# Changing a minibinder for FMP52

The target is mitochondrial protein FMP52 from Chaetomium globosum.

Target sequence: APKSTGPTLHATIEADTTQWGAKLAGIKPTPSTVYSGLGTTRQQAGGIANQWKIDHDLNVELAQAAKKAGVHSFVFISSAGSGGLLANYLPYSKMKKGVEETIKGLDFEQAIIVRPAIILAEREVPHQGAPLLIGATRALGRWFGLGLQDKLGQEGEVIARAAVHAAKIAAEGKAPSKYWVLESSDIVRLGRTEWKD

Starting binder: MLLKFRNPKTGTEVYVPSDDDDVDDVDVDDLDVDDDDDVDDDDNYFLYYNKILLKSLIKYILKFALKDERVFIFSL

All structures and binding outcomes here are computed predictions, not experimental measurements.

## Trial 1: Met1Tyr, Asp41Gln, Tyr49His

Problem: Binder Met1 grazes target residues 8–10, Asp41 has no lasting partner, and helix residue Tyr49 rests on target Gly156 and Ile159. Is predicted binding better after these changes?

Solution: No, it is worse. The variant cannot be placed reliably, leaving the cause unclear. The starting binder remains the working design.

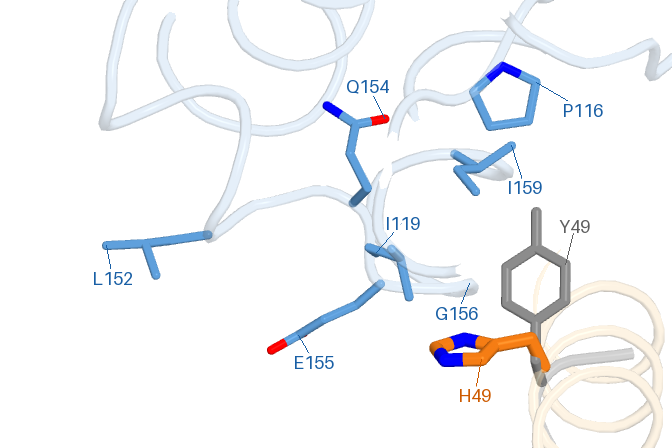
Tyr49His near target Gly156 and Ile159, with the old side chain gray, the new orange and target residues blue. Only one of the repeated predictions is pictured each time, with dashes for its possible hydrogen bonds; some don't hold up in repeat predictions, and the text doesn't count them.

## Trial 2: Ile52Phe, Phe74Ile

Problem: The binder's helical Ile52 meets target Gly153 and Gly156, while its strand residue Phe74 touches target Trp20, Leu24, Val34 and Leu62. Does this variant improve binding?

Solution: No; predicted binding is neither better nor worse. Its placement is too uncertain to interpret.

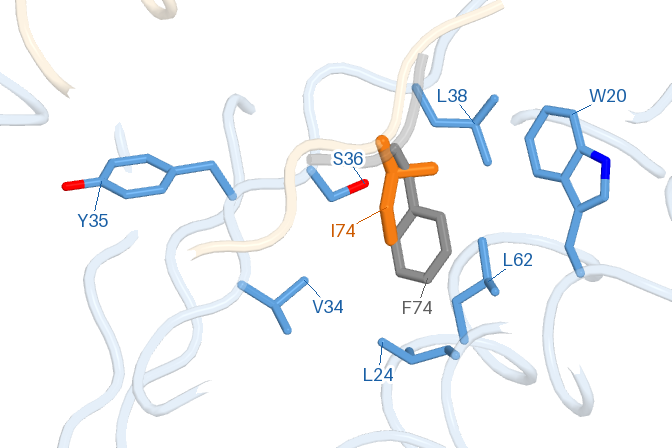
Phe74Ile near target Trp20, Val34 and Leu62.

## Trial 3: Leu2Phe

Problem: Leu2, in the binder's first strand, brushes target His10 and Thr12. Would phenylalanine be an upgrade?

Solution: No, the prediction is a wash. Phe2 pairs with the target backbone and reaches target Lys23 and Ile27, but the binder shifts and loses a salt bridge, perhaps cancelling the gain.

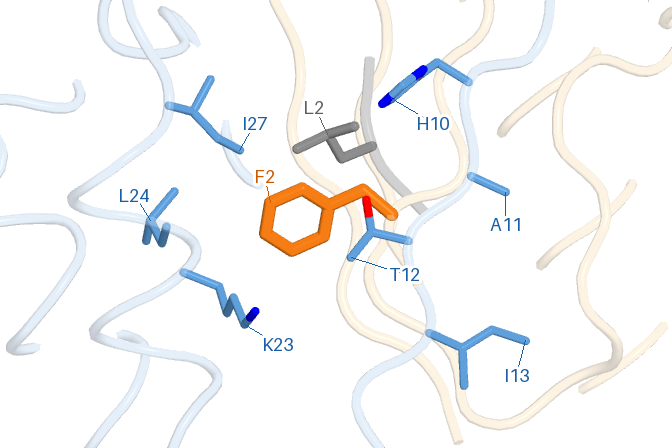
Leu2Phe near target Thr12, Lys23 and Ile27.

## Trial 4: Pro17Phe, Tyr49Phe, Phe74Ile

Problem: Pro17, in the binder's second strand, lacks a regular partner. Tyr49 meets target Gly156 and Ile159, and Phe74 the patch around target Trp20. Is binding better after these changes?

Solution: Better, yes, as modelled, and this becomes the working design. The binder shifts: Phe17 reaches target Trp20 and Lys23, Phe49 adds target Leu152, and Ile74 adds a backbone bond to target Gly37. More buried nonpolar surface may help, but this trial isolates no single change.

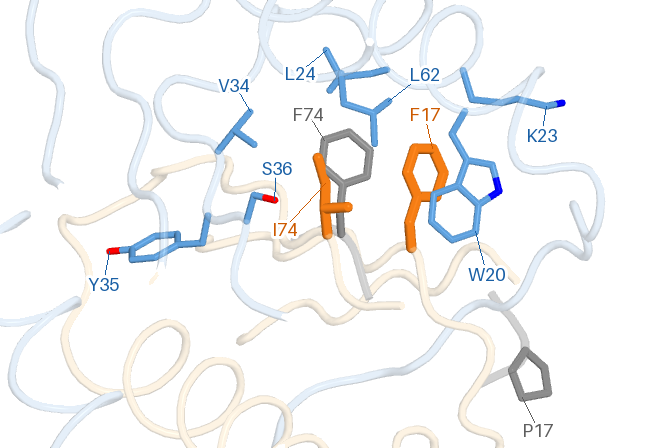
Phe74Ile and Pro17Phe near target Trp20, Lys23 and Val34.

## Trial 5: Arg70Trp

Problem: Arg70, in the binder's third strand, lies against target Pro29 and Pro31 and hydrogen-bonds to the former's backbone. Is tryptophan an improvement?

Solution: No, a predicted regression. Trp70 keeps strand pairing and touches target Pro29, but loses that hydrogen bond and the Pro31 contact. Arginine's flexible reach probably suits this loop better.

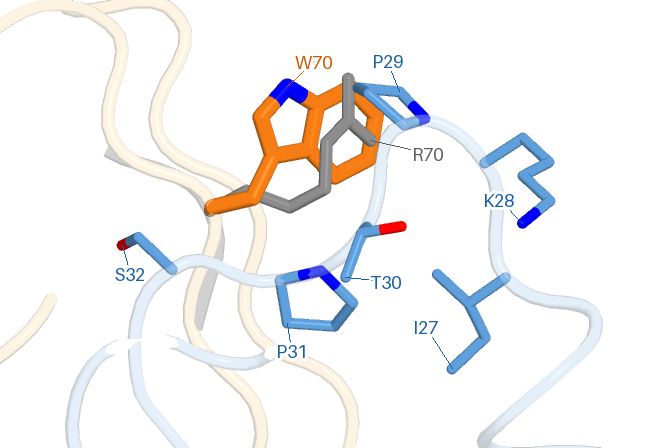
Arg70Trp near target Pro29, Pro31 and Ser32.

## Trial 6: Asp19Asn

Problem: Binder loop residue Asp19 makes no consistent contact. Suppose asparagine replaces it: is that an upgrade?

Solution: Yes, a slight predicted upgrade, carried forward. Asn19 only skims target Thr17, Trp20 and Ile54. Removing a charge beside this largely nonpolar patch may help.

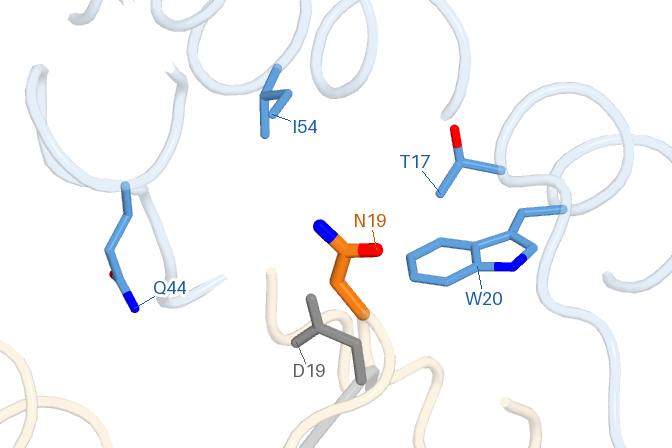
Asp19Asn near target Thr17, Trp20 and Ile54.

## Trial 7: Met1Tyr, Leu3Val, Tyr60Lys

Problem: Binder Met1 pairs with target Glu14, and Leu3 touches target Leu9 and Ala11. Helical Tyr60 hydrogen-bonds to target Glu157 and lies against target Arg161, Val164 and Trp195. Is binding better after these changes?

Solution: No, it is predicted to be far worse, with no dependable placement. Trading an aromatic ring for a positive charge near target Arg161 could hurt, though the other changes may contribute.

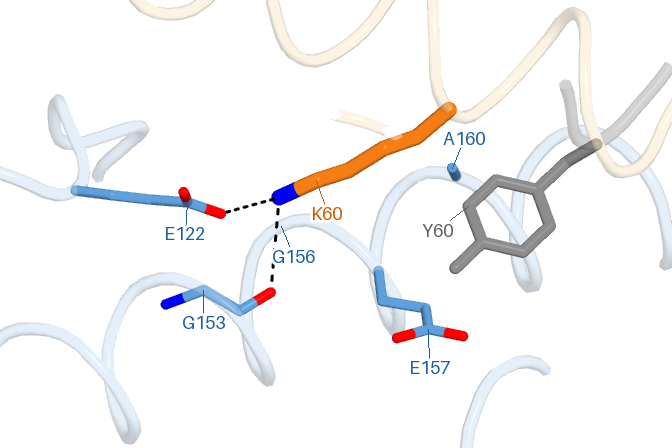
Tyr60Lys near target Glu157 and Ala160, with the old binder overlaid on the new pose.

## Trial 8: Ile52Phe

Problem: Binder Ile52 sits against the target helix at Gly153 and Gly156. Does phenylalanine alone improve binding?

Solution: No, a computed regression. Phe52 adds target Glu157, but binder Tyr45, Phe46 and Tyr48 lose contacts. The ring may unsettle the helix in this design, although it was neutral alongside Phe74Ile earlier.

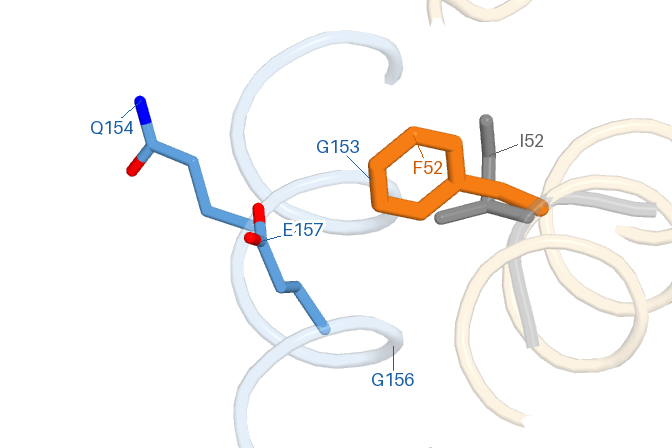
Ile52Phe near target Gly153, Gly156 and Glu157.

## Trial 9: Ile61Thr

Problem: Ile61, on the binder helix, leans on target Tyr35. Would threonine be an upgrade?

Solution: No, more of a wash in the prediction. Thr61 still touches that tyrosine, suggesting a large nonpolar side chain is unnecessary.

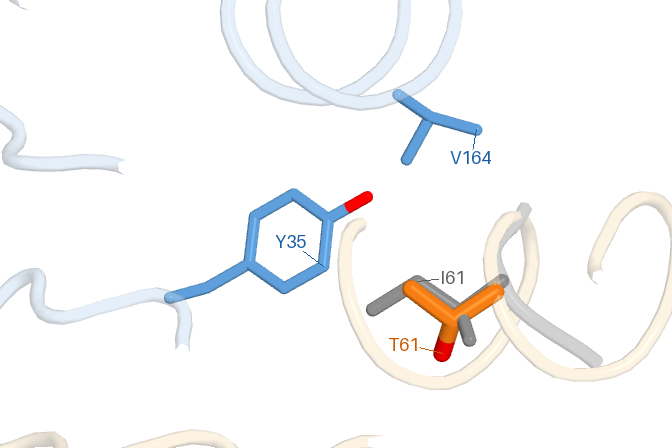
Ile61Thr near target Tyr35 and Val164.

## Trial 10: Leu2Phe, Leu47Arg, Leu76Met

Problem: Binder Leu2 pairs with target Thr12, helical Leu47 grazes target Gln44, and terminal Leu76 touches target Trp20, Leu38, Ile54 and Leu58. Is predicted binding better afterward?

Solution: Not better; essentially unchanged. Phe2 adds target Ile27, Arg47 settles against target Gln44, and Met76 occupies much the same patch, plausibly an even exchange of nonpolar groups.

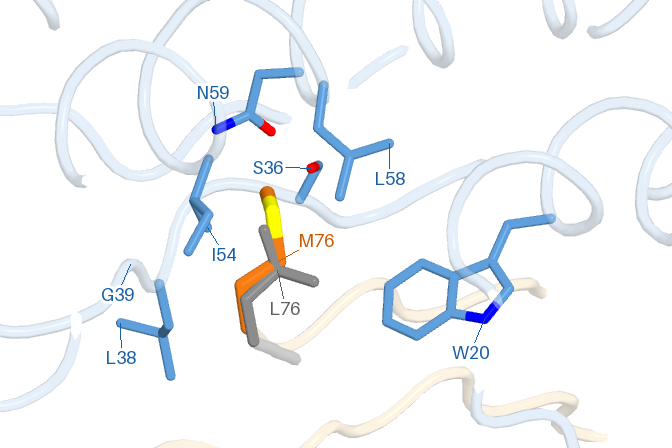
Leu76Met near target Trp20, Ile54 and Leu58.

## Trial 11: Phe17Pro

Problem: Binder Phe17 covers target Trp20, Lys23 and Leu24. Does restoring proline improve binding?

Solution: No, a modelled regression. The binder shifts, putting Pro17 against target residues 7–9. This isolated reversal suggests that the ring helps anchor the binder on the target helix.

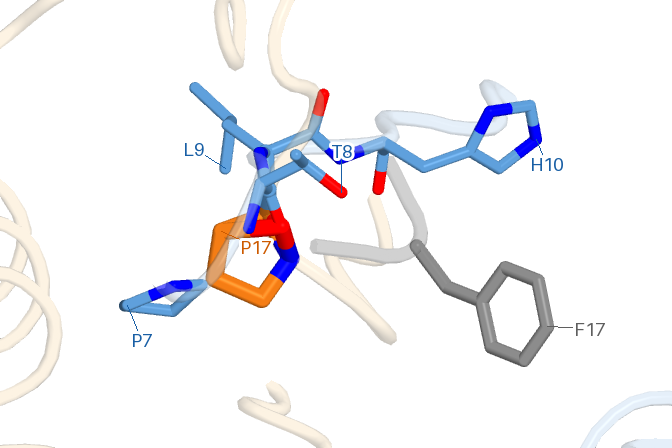
Phe17Pro near target Pro7, Thr8 and Leu9, with the old binder overlaid on the new pose.

## Trial 12: Leu2Phe, Asp37Val

Problem: Binder Leu2 pairs with target Thr12, while loop residue Asp37 has no stable partner. Would these swaps be an upgrade?

Solution: No, a predicted wash. Phe2 trades that pairing for contact with target Leu9, and Val37 merely brushes target Gln149, probably burying little surface.

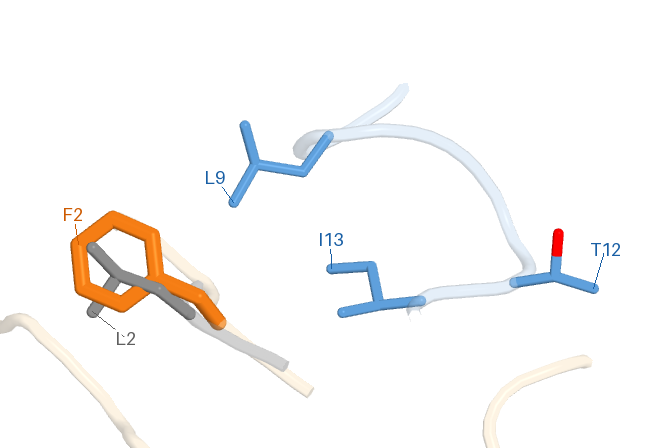
Leu2Phe near target Leu9, Thr12 and Ile13.

## Trial 13: Lys4Thr, Glu69Thr

Problem: Binder Lys4 pairs with and rests on target His10, and loop residue Glu69 hydrogen-bonds to target Ser32. Is computed binding better with threonines?

Solution: Not better; about the same. Thr4 keeps the backbone bond, while Thr69 hardly reaches target Ser32. Neither original side chain seems essential.

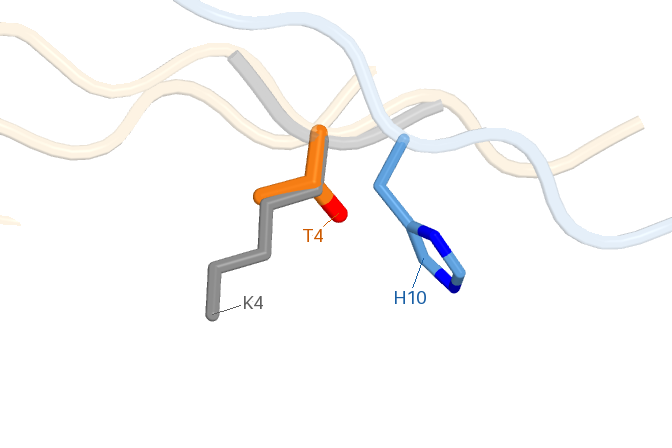
Lys4Thr beside target His10.

## Trial 14: Phe5Tyr, Phe49Tyr

Problem: Binder strand residue Phe5 touches target Leu9, and Phe49 sits among target Ile118, Ile119, Glu155, Gly156 and Ile159. Does adding hydroxyls improve binding?

Solution: No; expected binding is about level. Tyr5 meets target Pro7, and Tyr49 retains target Ile119, Gly156 and Ile159. Either ring apparently serves.

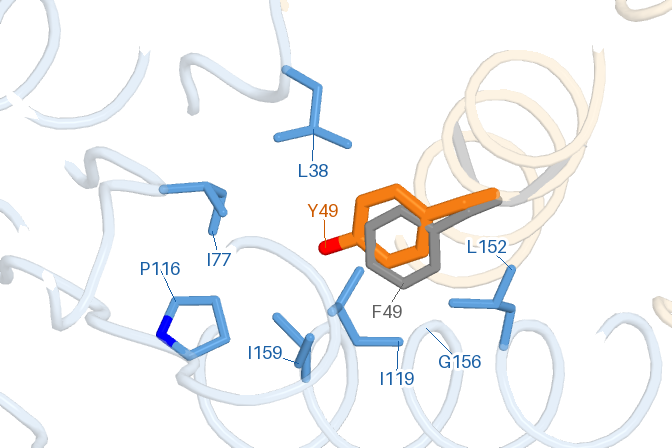
Phe49Tyr near target Leu38, Ile119 and Ile159.

## Trial 15: Phe5His, Phe46Arg

Problem: Binder Phe5 touches target Leu9, and helical Phe46 lies against target Ile119, Glu122 and Arg123. Would these polar replacements be an upgrade?

Solution: No, a predicted downgrade. His5 keeps its contact. Arg46 forms a salt bridge with target Glu122 and a hydrogen bond with target Tyr92, but approaches target Lys96. Repulsion or lost nonpolar contact may outweigh those bonds, though neither change is isolated.

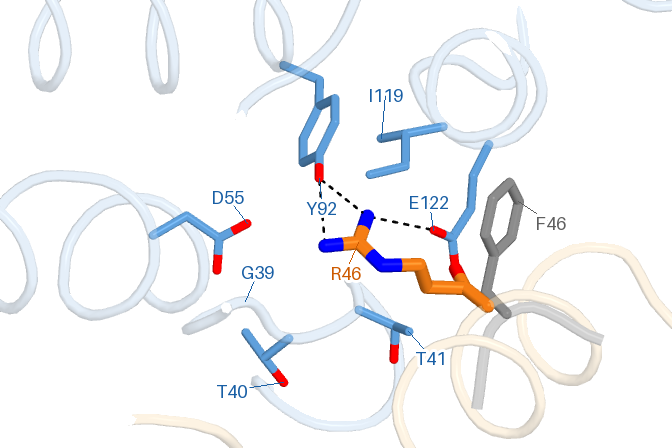
Phe46Arg near target Thr41, Tyr92 and Glu122.

## Trial 16: Phe72Val

Problem: Phe72, in the binder's third strand, touches target Leu24, Ile27, Pro31 and Val34. Is binding better with valine?

Solution: Better, yes, by prediction, and the change is kept. Val72 retains strand pairing and touches target Pro31 and Val34, while binder Phe17 gains target Ile27. Valine favors strands and may leave that ring more room.

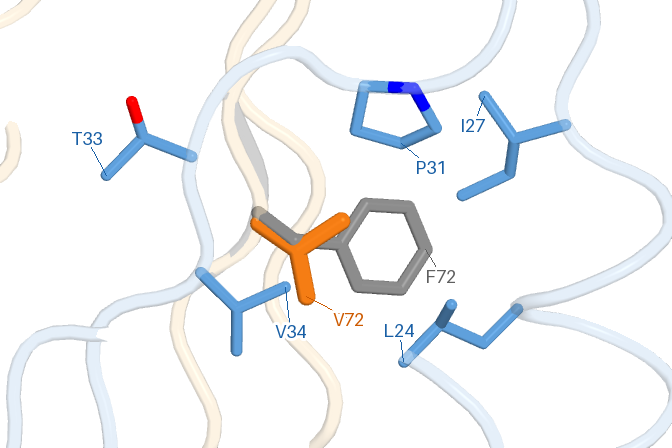
Phe72Val near target Ile27, Pro31 and Val34.

## Trial 17: Phe46Ile

Problem: Binder Phe46 now touches target Thr41 and Arg123. Is isoleucine an improvement?

Solution: No; modelled binding is about the same. Ile46 keeps both partners and adds target Ile119 and Glu122, so a ring seems dispensable here.

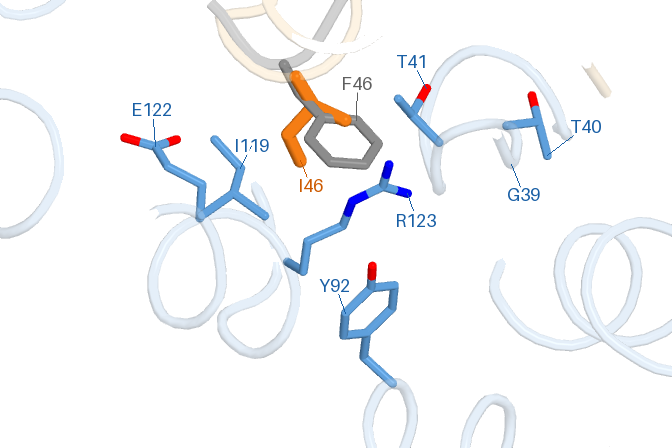
Phe46Ile near target Thr41, Ile119 and Arg123.

## Trial 18: Asp43Gln, Leu57Met

Problem: On the binder helix, Asp43 forms a salt bridge with target Arg123, and Leu57 touches target Tyr35 and Ala160. Would these swaps be an upgrade?

Solution: No, a computed wash. The binder shifts and Gln43 disengages, while Met57 keeps both partners. The bridge may contribute little.

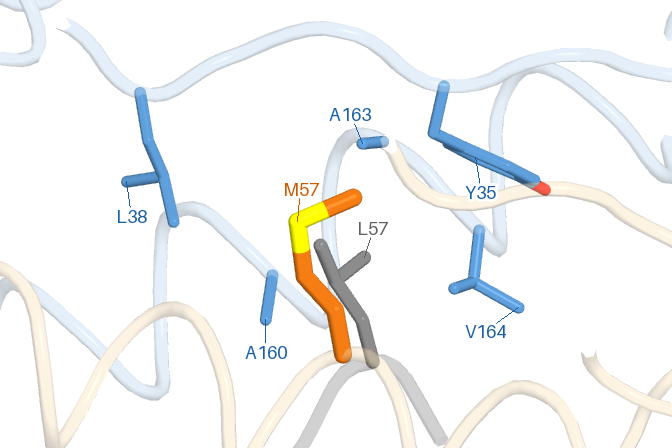
Leu57Met near target Tyr35 and Ala160.

## Trial 19: Asp40Gly, Ile61Ala

Problem: Binder loop residue Asp40 has no persistent contact, and Ile61 touches target Tyr35. Is predicted binding better after shrinking both?

Solution: Slightly better, yes, and both are kept. Gly40 remains unengaged, Ala61 grazes target Val164, and binder Ile73 gains target Tyr35. These contacts do not clearly explain the gain.

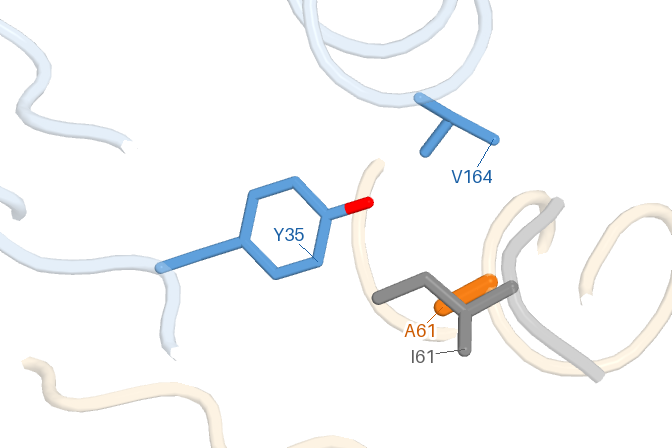
Ile61Ala near target Tyr35 and Val164.

## What this target wants

The best design combines Pro17Phe, Asp19Asn, Asp40Gly, Tyr49Phe, Ile61Ala, Phe72Val and Phe74Ile. It is predicted to bind far better than the start, with moderate confidence in its interface.

Final binder: MLLKFRNPKTGTEVYVFSNDDDVDDVDVDDLDVDDDDDVGDDDNYFLYFNKILLKSLIKYALKFALKDERVVIISL

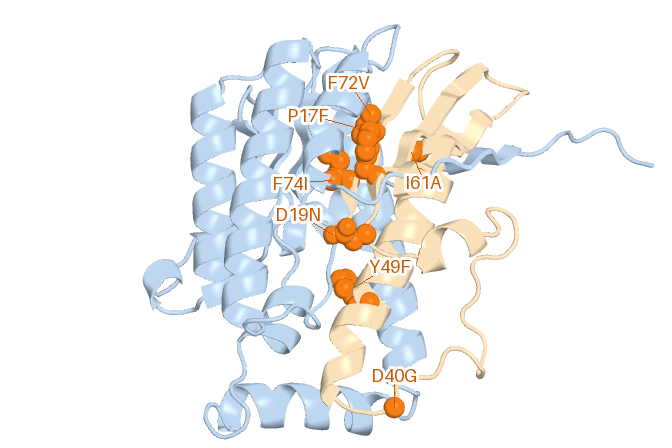
The final complex, with the target pale blue, the binder pale orange and changed side chains as orange spheres.

The predictions favor backbone pairing supported by well-fitted nonpolar side chains. The binder's first strand pairs along target residues 8–14, and its third along target residues 32–35. The clearest preferences are phenylalanine at binder position 17, against target Trp20; arginine at 70, beside target Pro29; and compact valine at 72. Binder positions 74 and 76 supply nonpolar contacts, and neutral asparagine is slightly favored at 19.

On the binder helix, the models accept phenylalanine or isoleucine at 46 and phenylalanine or tyrosine at 49. Binder Leu53 and Leu57 cover target Ala160, binder Tyr60 and Phe64 meet target Trp195, and position 61 can be small.

In the binder, the predictions argue against proline at 17, tryptophan at 70 and phenylalanine at 52. Arginine at 46, histidine at 49 and especially lysine at 60 also warrant caution, although each appears only alongside other changes.